Interviewer: The target is an archaeal DUF2958 domain-containing protein: MKIPKLYETEETSLEDKMIYQKWELPHVGFYWLIAEYDPNNRLAFGYANLNDDEMAEWGYINIDELEENDAVPVDDWKPVKFGEIER

The starting nanobody, numbered sequentially along its chain, is: EVQLVESGGGLVQPGGSLRLSCTASGMDFSDYHMGWYRQAPGNQRELAATISRDGSTTYADSVKGRFTISRDKNTVYLQMNSLKPEDTAVYYCHLANLDMSIPLRFYWGQGTQVTVSS

The predicted pose of the binder on its target:
Amino acid sequence: MKIPKLYETEETSLEDKMIYQKWELPHVGFYWLIAEYDPNNRLAFGYANLNDDEMAEWGYINIDELEENDAVPVDDWKPVKFGEIER
Amino acid sequence: EVQLVESGGGLVQPGGSLRLSCTASGMDFSDYHMGWYRQAPGNQRELAATISRDGSTTYADSVKGRFTISRDKNTVYLQMNSLKPEDTAVYYCHLANLDMSIPLRFYWGQGTQVTVSS
């Protein structure tokens, strides 16, 4: 998997960042769109939506926190630009 | 250590009101996104309301106009008016840090029962 490391897409606008993974809590309506990832500390940079499109934000996401809360990655996710994802 | 304590649940007649409270302790939560979720018997947990650190709010369609979420420091409230039997559920508070400068963290309360029955 060729996910950029943290800060590697810093010069790319949010709309143009590629999203390589989606995580979700489908019963609760939470999801996360991952643009950058550091496998050494399992820290990602991405978009978090916690049932509120207006208050959704980009930020740092600890993958261990997602797993501890039973979030799961979406199978067969194809990389796509953030701006092209319906939200 | 972080603790969330919900209160304010109970039994109420249709048309009645309840006010839920959730107080978080263990650190400063003023910058957290806060919300209330509910789970009726046999159903999945679902959104009721959210409030951001700047006071912006979101409501599920089923509760709009009847429920009001608010916050004060480490406490989030849910004012529930015009209650219906369909509102019967365990209500959970939820806190999440969405600050871009620190990693995401989120916490769930243990839940408080709300029962609306004639």

Designer: Every structure and binding change here is a computer prediction, not an observation.

Interviewer: What does L104Q, in the binder's CDR3, do?

Designer: Predicted binding is essentially unchanged, so the starting design remains the running best. Leucine rests against the target's W32, whereas glutamine hydrogen-bonds to it, and both keep a backbone-to-backbone hydrogen bond with target Y60. Tryptophan offers a greasy face and a polar NH, which may be why either partner serves.

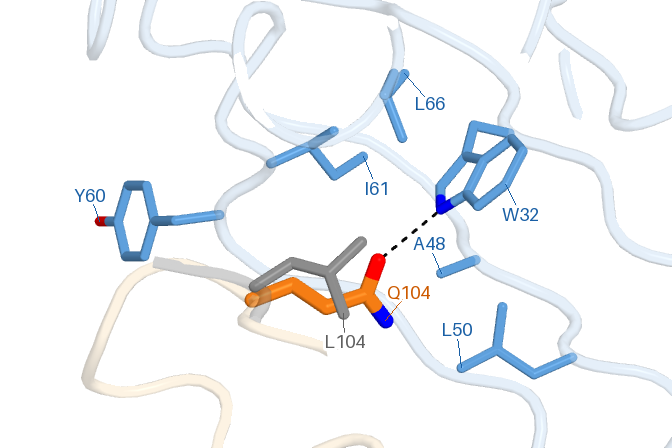
L104Q near target W32 and Y60, with the old side chain gray, the new one orange and target residues blue. Here and below, any dashes link polar atoms that lie close in one sampled model; only those that persist from model to model count as bonds in the text.

Interviewer: What about H33L+L98Y, in CDR1 and CDR3?

Designer: This is a better predicted binder and becomes the running best. Histidine 33 touches only the target's D52, while leucine also reaches L50 and M55. Tyrosine 98 extends that position's contact from target L50 to A48, M55 and A56, and hydrogen-bonds to the L50 backbone. Fuller coverage of this hydrophobic patch plausibly helps, but neither substitution can take sole credit.

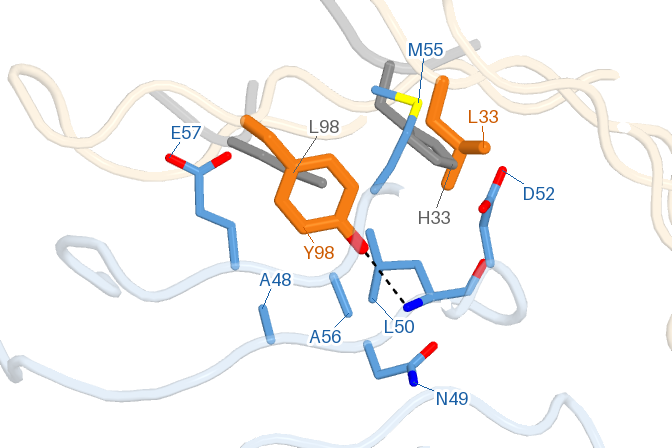
H33L and L98Y beside target A48, L50, D52 and M55.

Interviewer: And S52V+S56Y+Y98I?

Designer: That gives a predicted loss, with no reliable binding arrangement to inspect. In the running best, CDR2's S52 touches target M55, S56 hydrogen-bonds to target E54, and Y98 bonds to the target backbone. Replacing all three may disrupt those interactions, but the cause stays open.

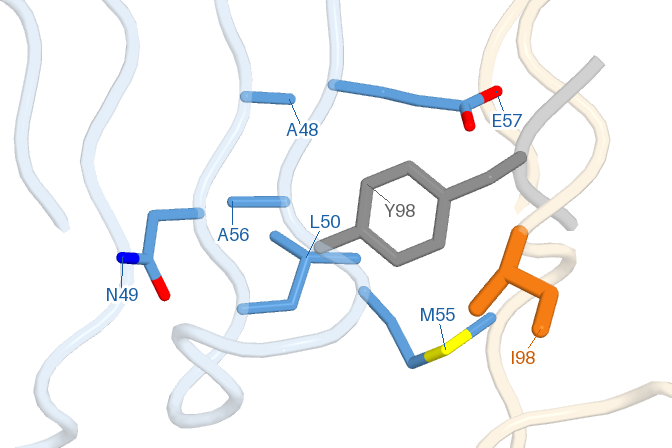
Y98I near target A48, L50 and M55.

Interviewer: How does L33Y+Y98L+M100R fare?

Designer: It is a much poorer predicted binder, and its placement is uncertain. The variant alters both residues covering the target's L50 and M55, and puts a charge where CDR3's methionine lies against target E57 and W58. The result cannot be assigned to any one change.

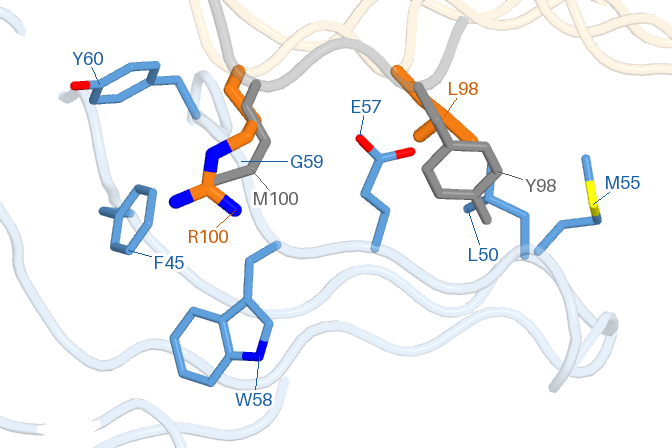
Y98L and M100R with target L50, M55, E57 and W58.

Interviewer: Next is A96K+F106Y, both in CDR3.

Designer: The predicted loss is large, without a dependable model of the complex. A96 only grazes the target's L50, while F106 sits against its W32, E65 and N69. A lysine charge or a tyrosine hydroxyl could be costly to bury there, though that is conjecture.

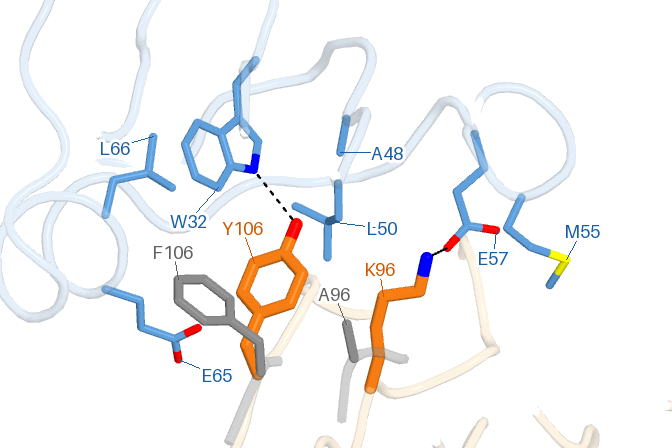
A96K and F106Y near target W32, L50 and E65.

Interviewer: What happens with P103K+L104F+F106L?

Designer: It makes a poorer predicted binder. Lysine 103 leaves proline's partners, target L43 and Y60, for E65. Phenylalanine 104 adds target A48, L50 and I61 but loses the backbone bond to Y60, and leucine 106 lets go of W32. CDR3 seems to settle differently, and its new hydrophobic contacts apparently fail to compensate.

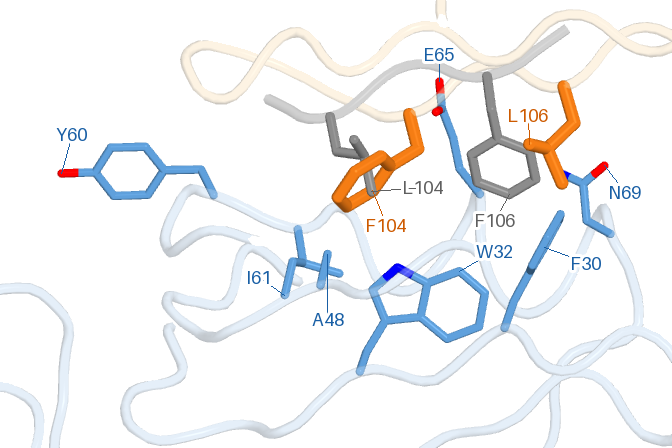
L104F and F106L among target F30, W32, Y60 and E65.

Interviewer: And H94F, at the base of CDR3?

Designer: The result is a predicted loss. Both rings touch the target's F30, but with phenylalanine the binder's L33 loses target D52 and M55, and framework Y37 loses V28. Although a salt bridge appears between binder R45 and target D70, the bulkier ring may be nudging the binder out of position.

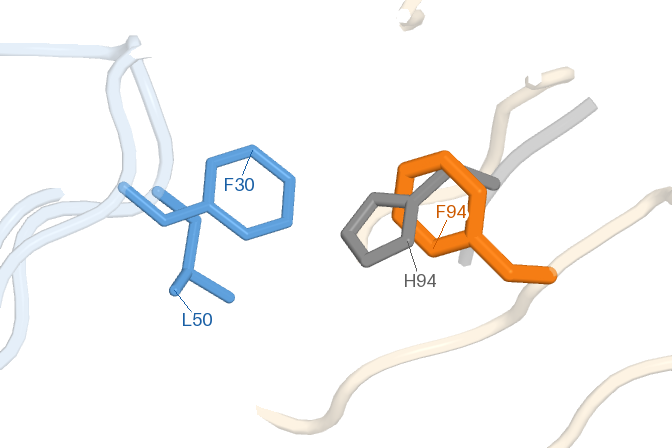
H94F beside target F30 and L50.

Interviewer: What comes of L33Y+I51F+Y98F?

Designer: This variant is a poorer predicted binder, with no trustworthy docking. It enlarges L33 over the target's L50 and M55, enlarges CDR2's I51, which only brushes target D52, and removes the hydroxyl from Y98. Crowding or a lost hydrogen bond could each contribute.

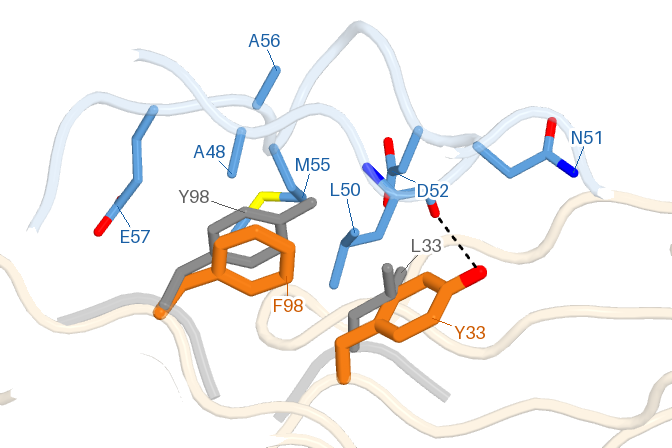
L33Y and Y98F near target L50, D52 and M55.

Interviewer: How about L33M+M100P+P103Y?

Designer: That is also a predicted loss. Methionine 33 keeps the target's L50 and D52 but misses M55, and proline 100 keeps E57 but misses W58. Tyrosine 103 finds only the partners proline already has, L43 and Y60. Thinner hydrophobic contact, or a loop reshaped by moving the proline, may be responsible.

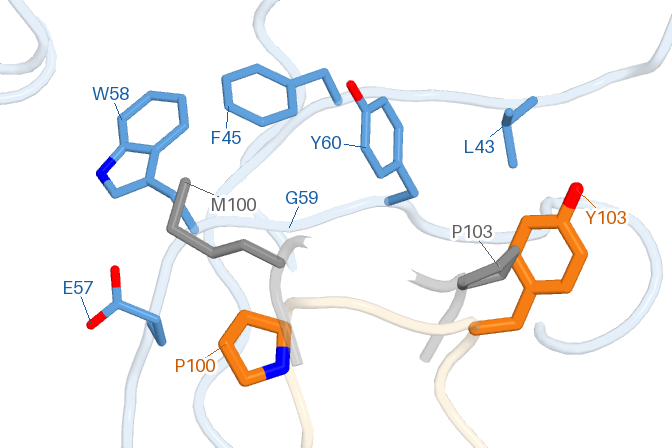
M100P and P103Y near target L43, E57, W58 and Y60.

Interviewer: What does M100R+S101D+L104Q do?

Designer: It brings a predicted gain and is the new running best. Arginine 100 gives up the target's W58 but forms a salt bridge with E57. Aspartate 101 skims target Y60, where serine has no stable contact, and glutamine 104 again hydrogen-bonds to W32. Since L104Q alone is neutral in the starting design, the charge pair is the likeliest explanation, although this variant does not isolate it.

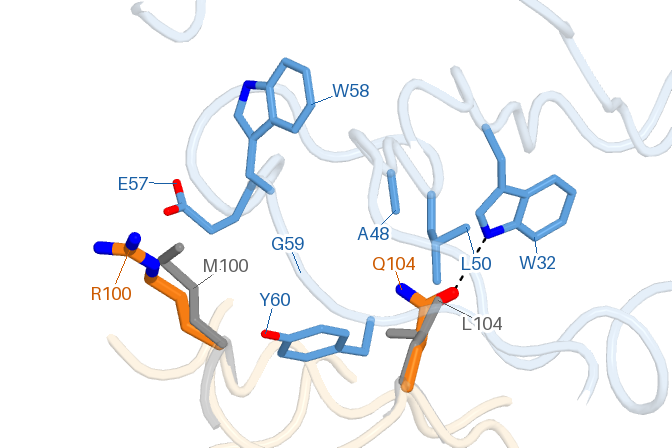
M100R and L104Q with target W32, E57, W58 and Y60.

Interviewer: And T50Y, in CDR2?

Designer: It is a poorer predicted binder. Threonine sits at the edge of the target's L50, N51 and D52, and tyrosine makes no firmer contact. Meanwhile binder L33 loses target L50, and framework Y37 and L47 lose their interactions with N51. The large ring probably displaces its neighbors.

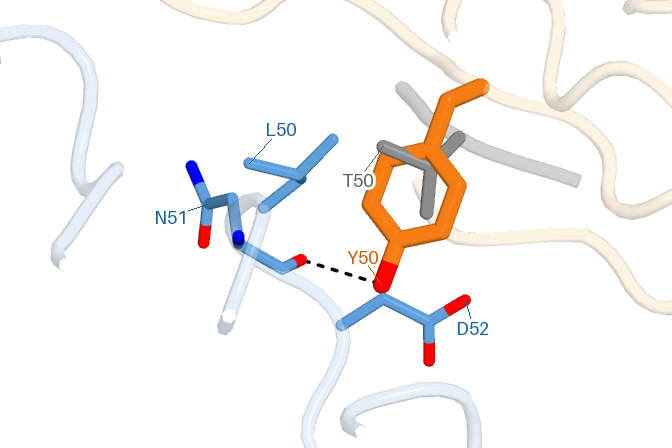
T50Y beside target L50, N51 and D52.

Interviewer: What about Y98L by itself?

Designer: The predicted gain is large, making this the running best. Position 98 returns to its original leucine, keeping the target's L50 and M55 while giving up A48, A56 and the backbone hydrogen bond. Binder T50 gains a hydrogen bond to target D52. The contacts alone hardly explain so large a change, but leucine may fit with less strain. In hindsight, H33L probably drives the gain from H33L+L98Y.

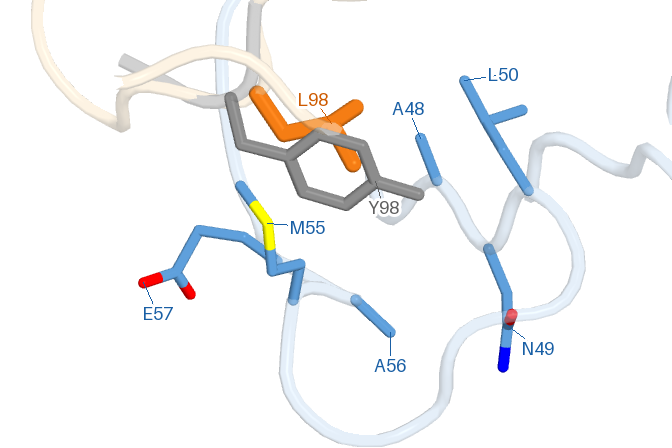
Y98L near target A48, L50, M55 and A56.

Interviewer: How does H94S turn out?

Designer: It is a better predicted binder and takes over as the running best. Serine has no persistent target contact, but binder F106 now meets F30, histidine's former partner, and Q104 gains a hydrogen bond to the target's E57 backbone. Contacts with target L43 and L66 fade. Taken with H94F, this suggests that a small residue here leaves CDR3 room to settle.

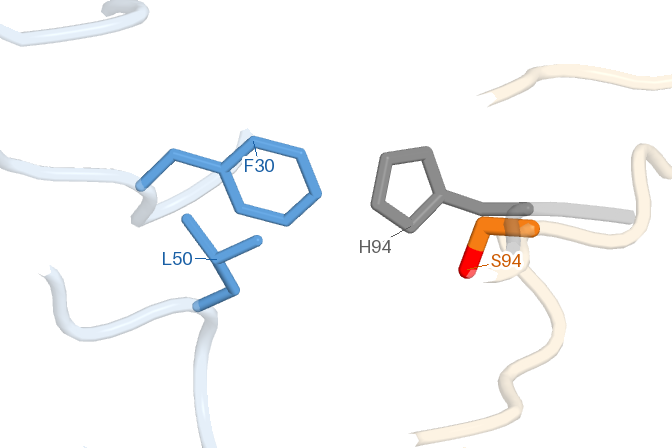
H94S near target F30 and L50.

Interviewer: Next, R100T?

Designer: That produces a large predicted loss. Threonine still touches the target's E57 but cannot form the salt bridge, and binder Q104 loses its bond to the E57 backbone. This single substitution supports the idea that arginine anchors the loop through its charge and reach.

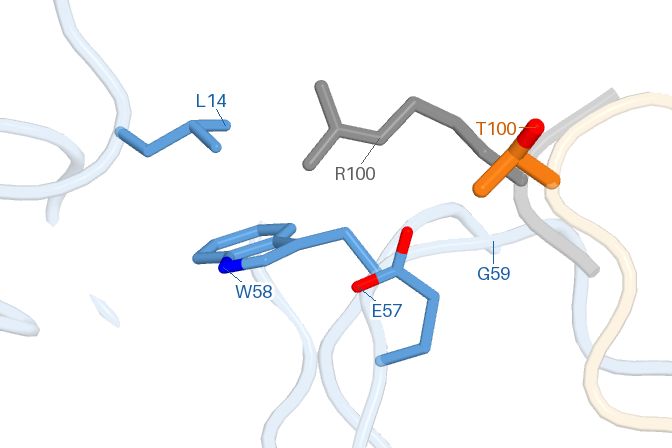
R100T beside target E57 and W58.

Interviewer: And L33P?

Designer: It is a far poorer predicted binder. Proline retains the target's D52 and M55 but not L50, and binder S52 and L98 both lose M55. New hydrogen bonds elsewhere do not rescue it. Proline's short reach and constrained backbone probably upset the cluster around this patch.

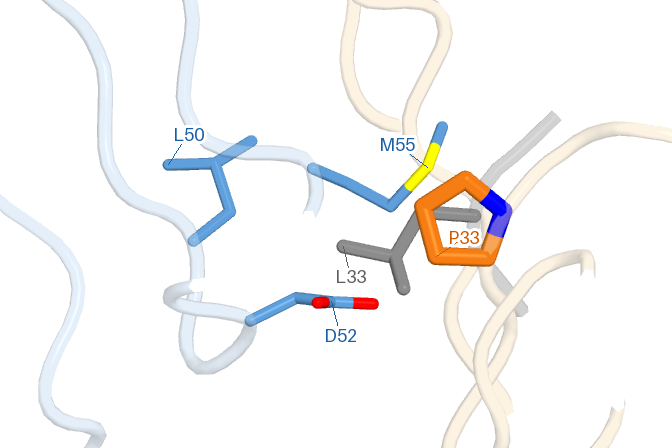
L33P with target L50, D52 and M55.

Interviewer: What does L33I+R53I+T58K give?

Designer: The outcome is a large predicted loss. In CDR2, isoleucine 53 touches the target's M55 as arginine does, and position 58 remains marginal to N51. Isoleucine 33 misses target L50, while binder S52 and L98 lose M55. The resemblance to L33P points toward position 33, where isoleucine branches closer to the backbone than leucine, but the other substitutions may contribute.

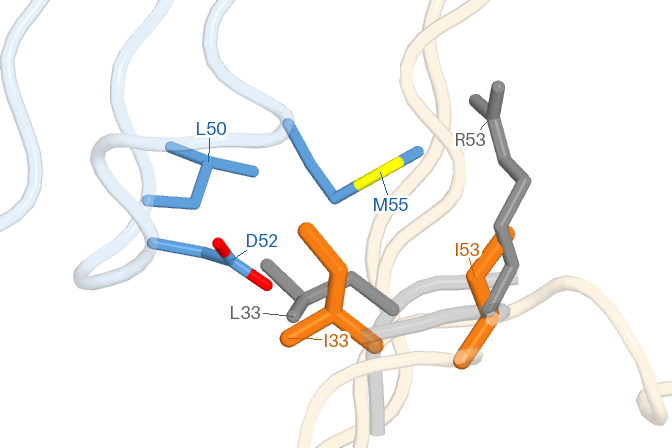
L33I and R53I near target L50, D52 and M55.

Interviewer: How about S52R?

Designer: It is a much poorer predicted binder. Arginine keeps serine's contact with the target's M55 and adds salt bridges to target D52 and E54. However, binder L33 loses target L50, T50 loses N51, and R53 loses M55. Accommodating the long side chain seems to cost more than the charge pairs return.

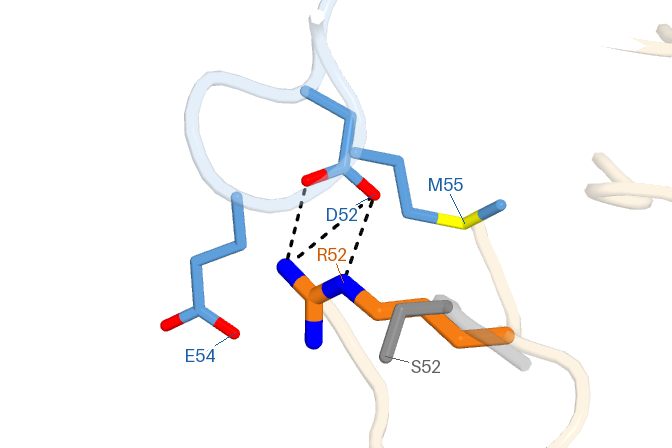
S52R beside target D52, E54 and M55.

Interviewer: And L33Y+R53S+D54G?

Designer: The predicted loss is large, and the binder's position is unresolved. D54G removes a possible repulsion from the target's E54, but the other changes replace residues touching M55. Every variant containing L33Y lacks a reliable arrangement, so tyrosine may be too bulky there, though it never appears alone.

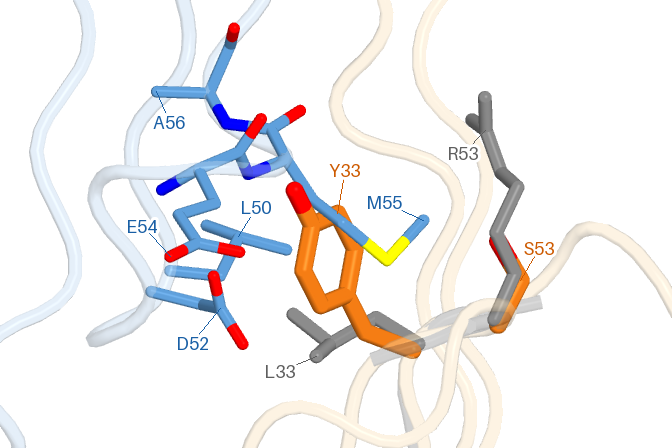
L33Y and R53S near target L50, D52 and M55, with the variant laid onto the earlier design's pose.

Interviewer: Which design is best overall?

Designer: The one carrying H33L+H94S+M100R+S101D+L104Q, with leucine restored at 98. It is a far better predicted binder than the start and has a confidently modelled interface. Its sequence is: EVQLVESGGGLVQPGGSLRLSCTASGMDFSDYLMGWYRQAPGNQRELAATISRDGSTTYADSVKGRFTISRDKNTVYLQMNSLKPEDTAVYYCSLANLDRDIPQRFYWGQGTQVTVSS

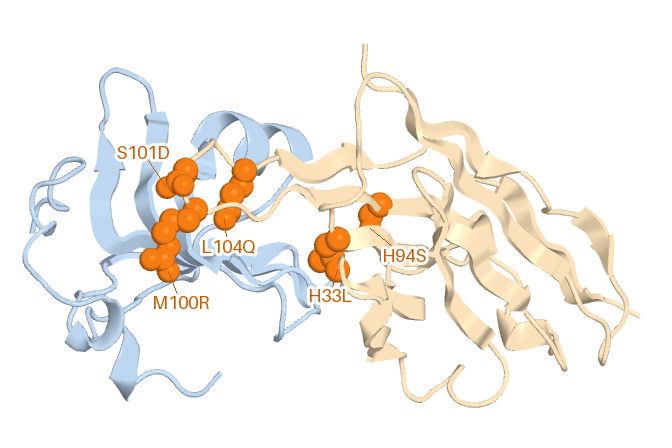
The final complex, with the target pale blue, the binder pale orange and side chains differing from the start as orange spheres.

Interviewer: What does this target want from a binder?

Designer: The predictions favor leucines at binder positions 33 and 98 over the target's L50 and M55, and arginine at 100 paired with E57. Position 104 accepts leucine or glutamine, with its backbone bonded to target Y60. A small residue at 94 appears to let F106 reach target F30 as well as W32. Framework Y37 and W108 cover target V28 and F30, and R105 pairs with E65, though no variant tests those three.

The predictions disfavor bulk at binder positions 50, 52 and 94, tyrosine at 98, and proline, or probably tyrosine, at 33. An added salt bridge or a broader contact seems worthwhile only if the neighboring hydrophobic side chains stay seated.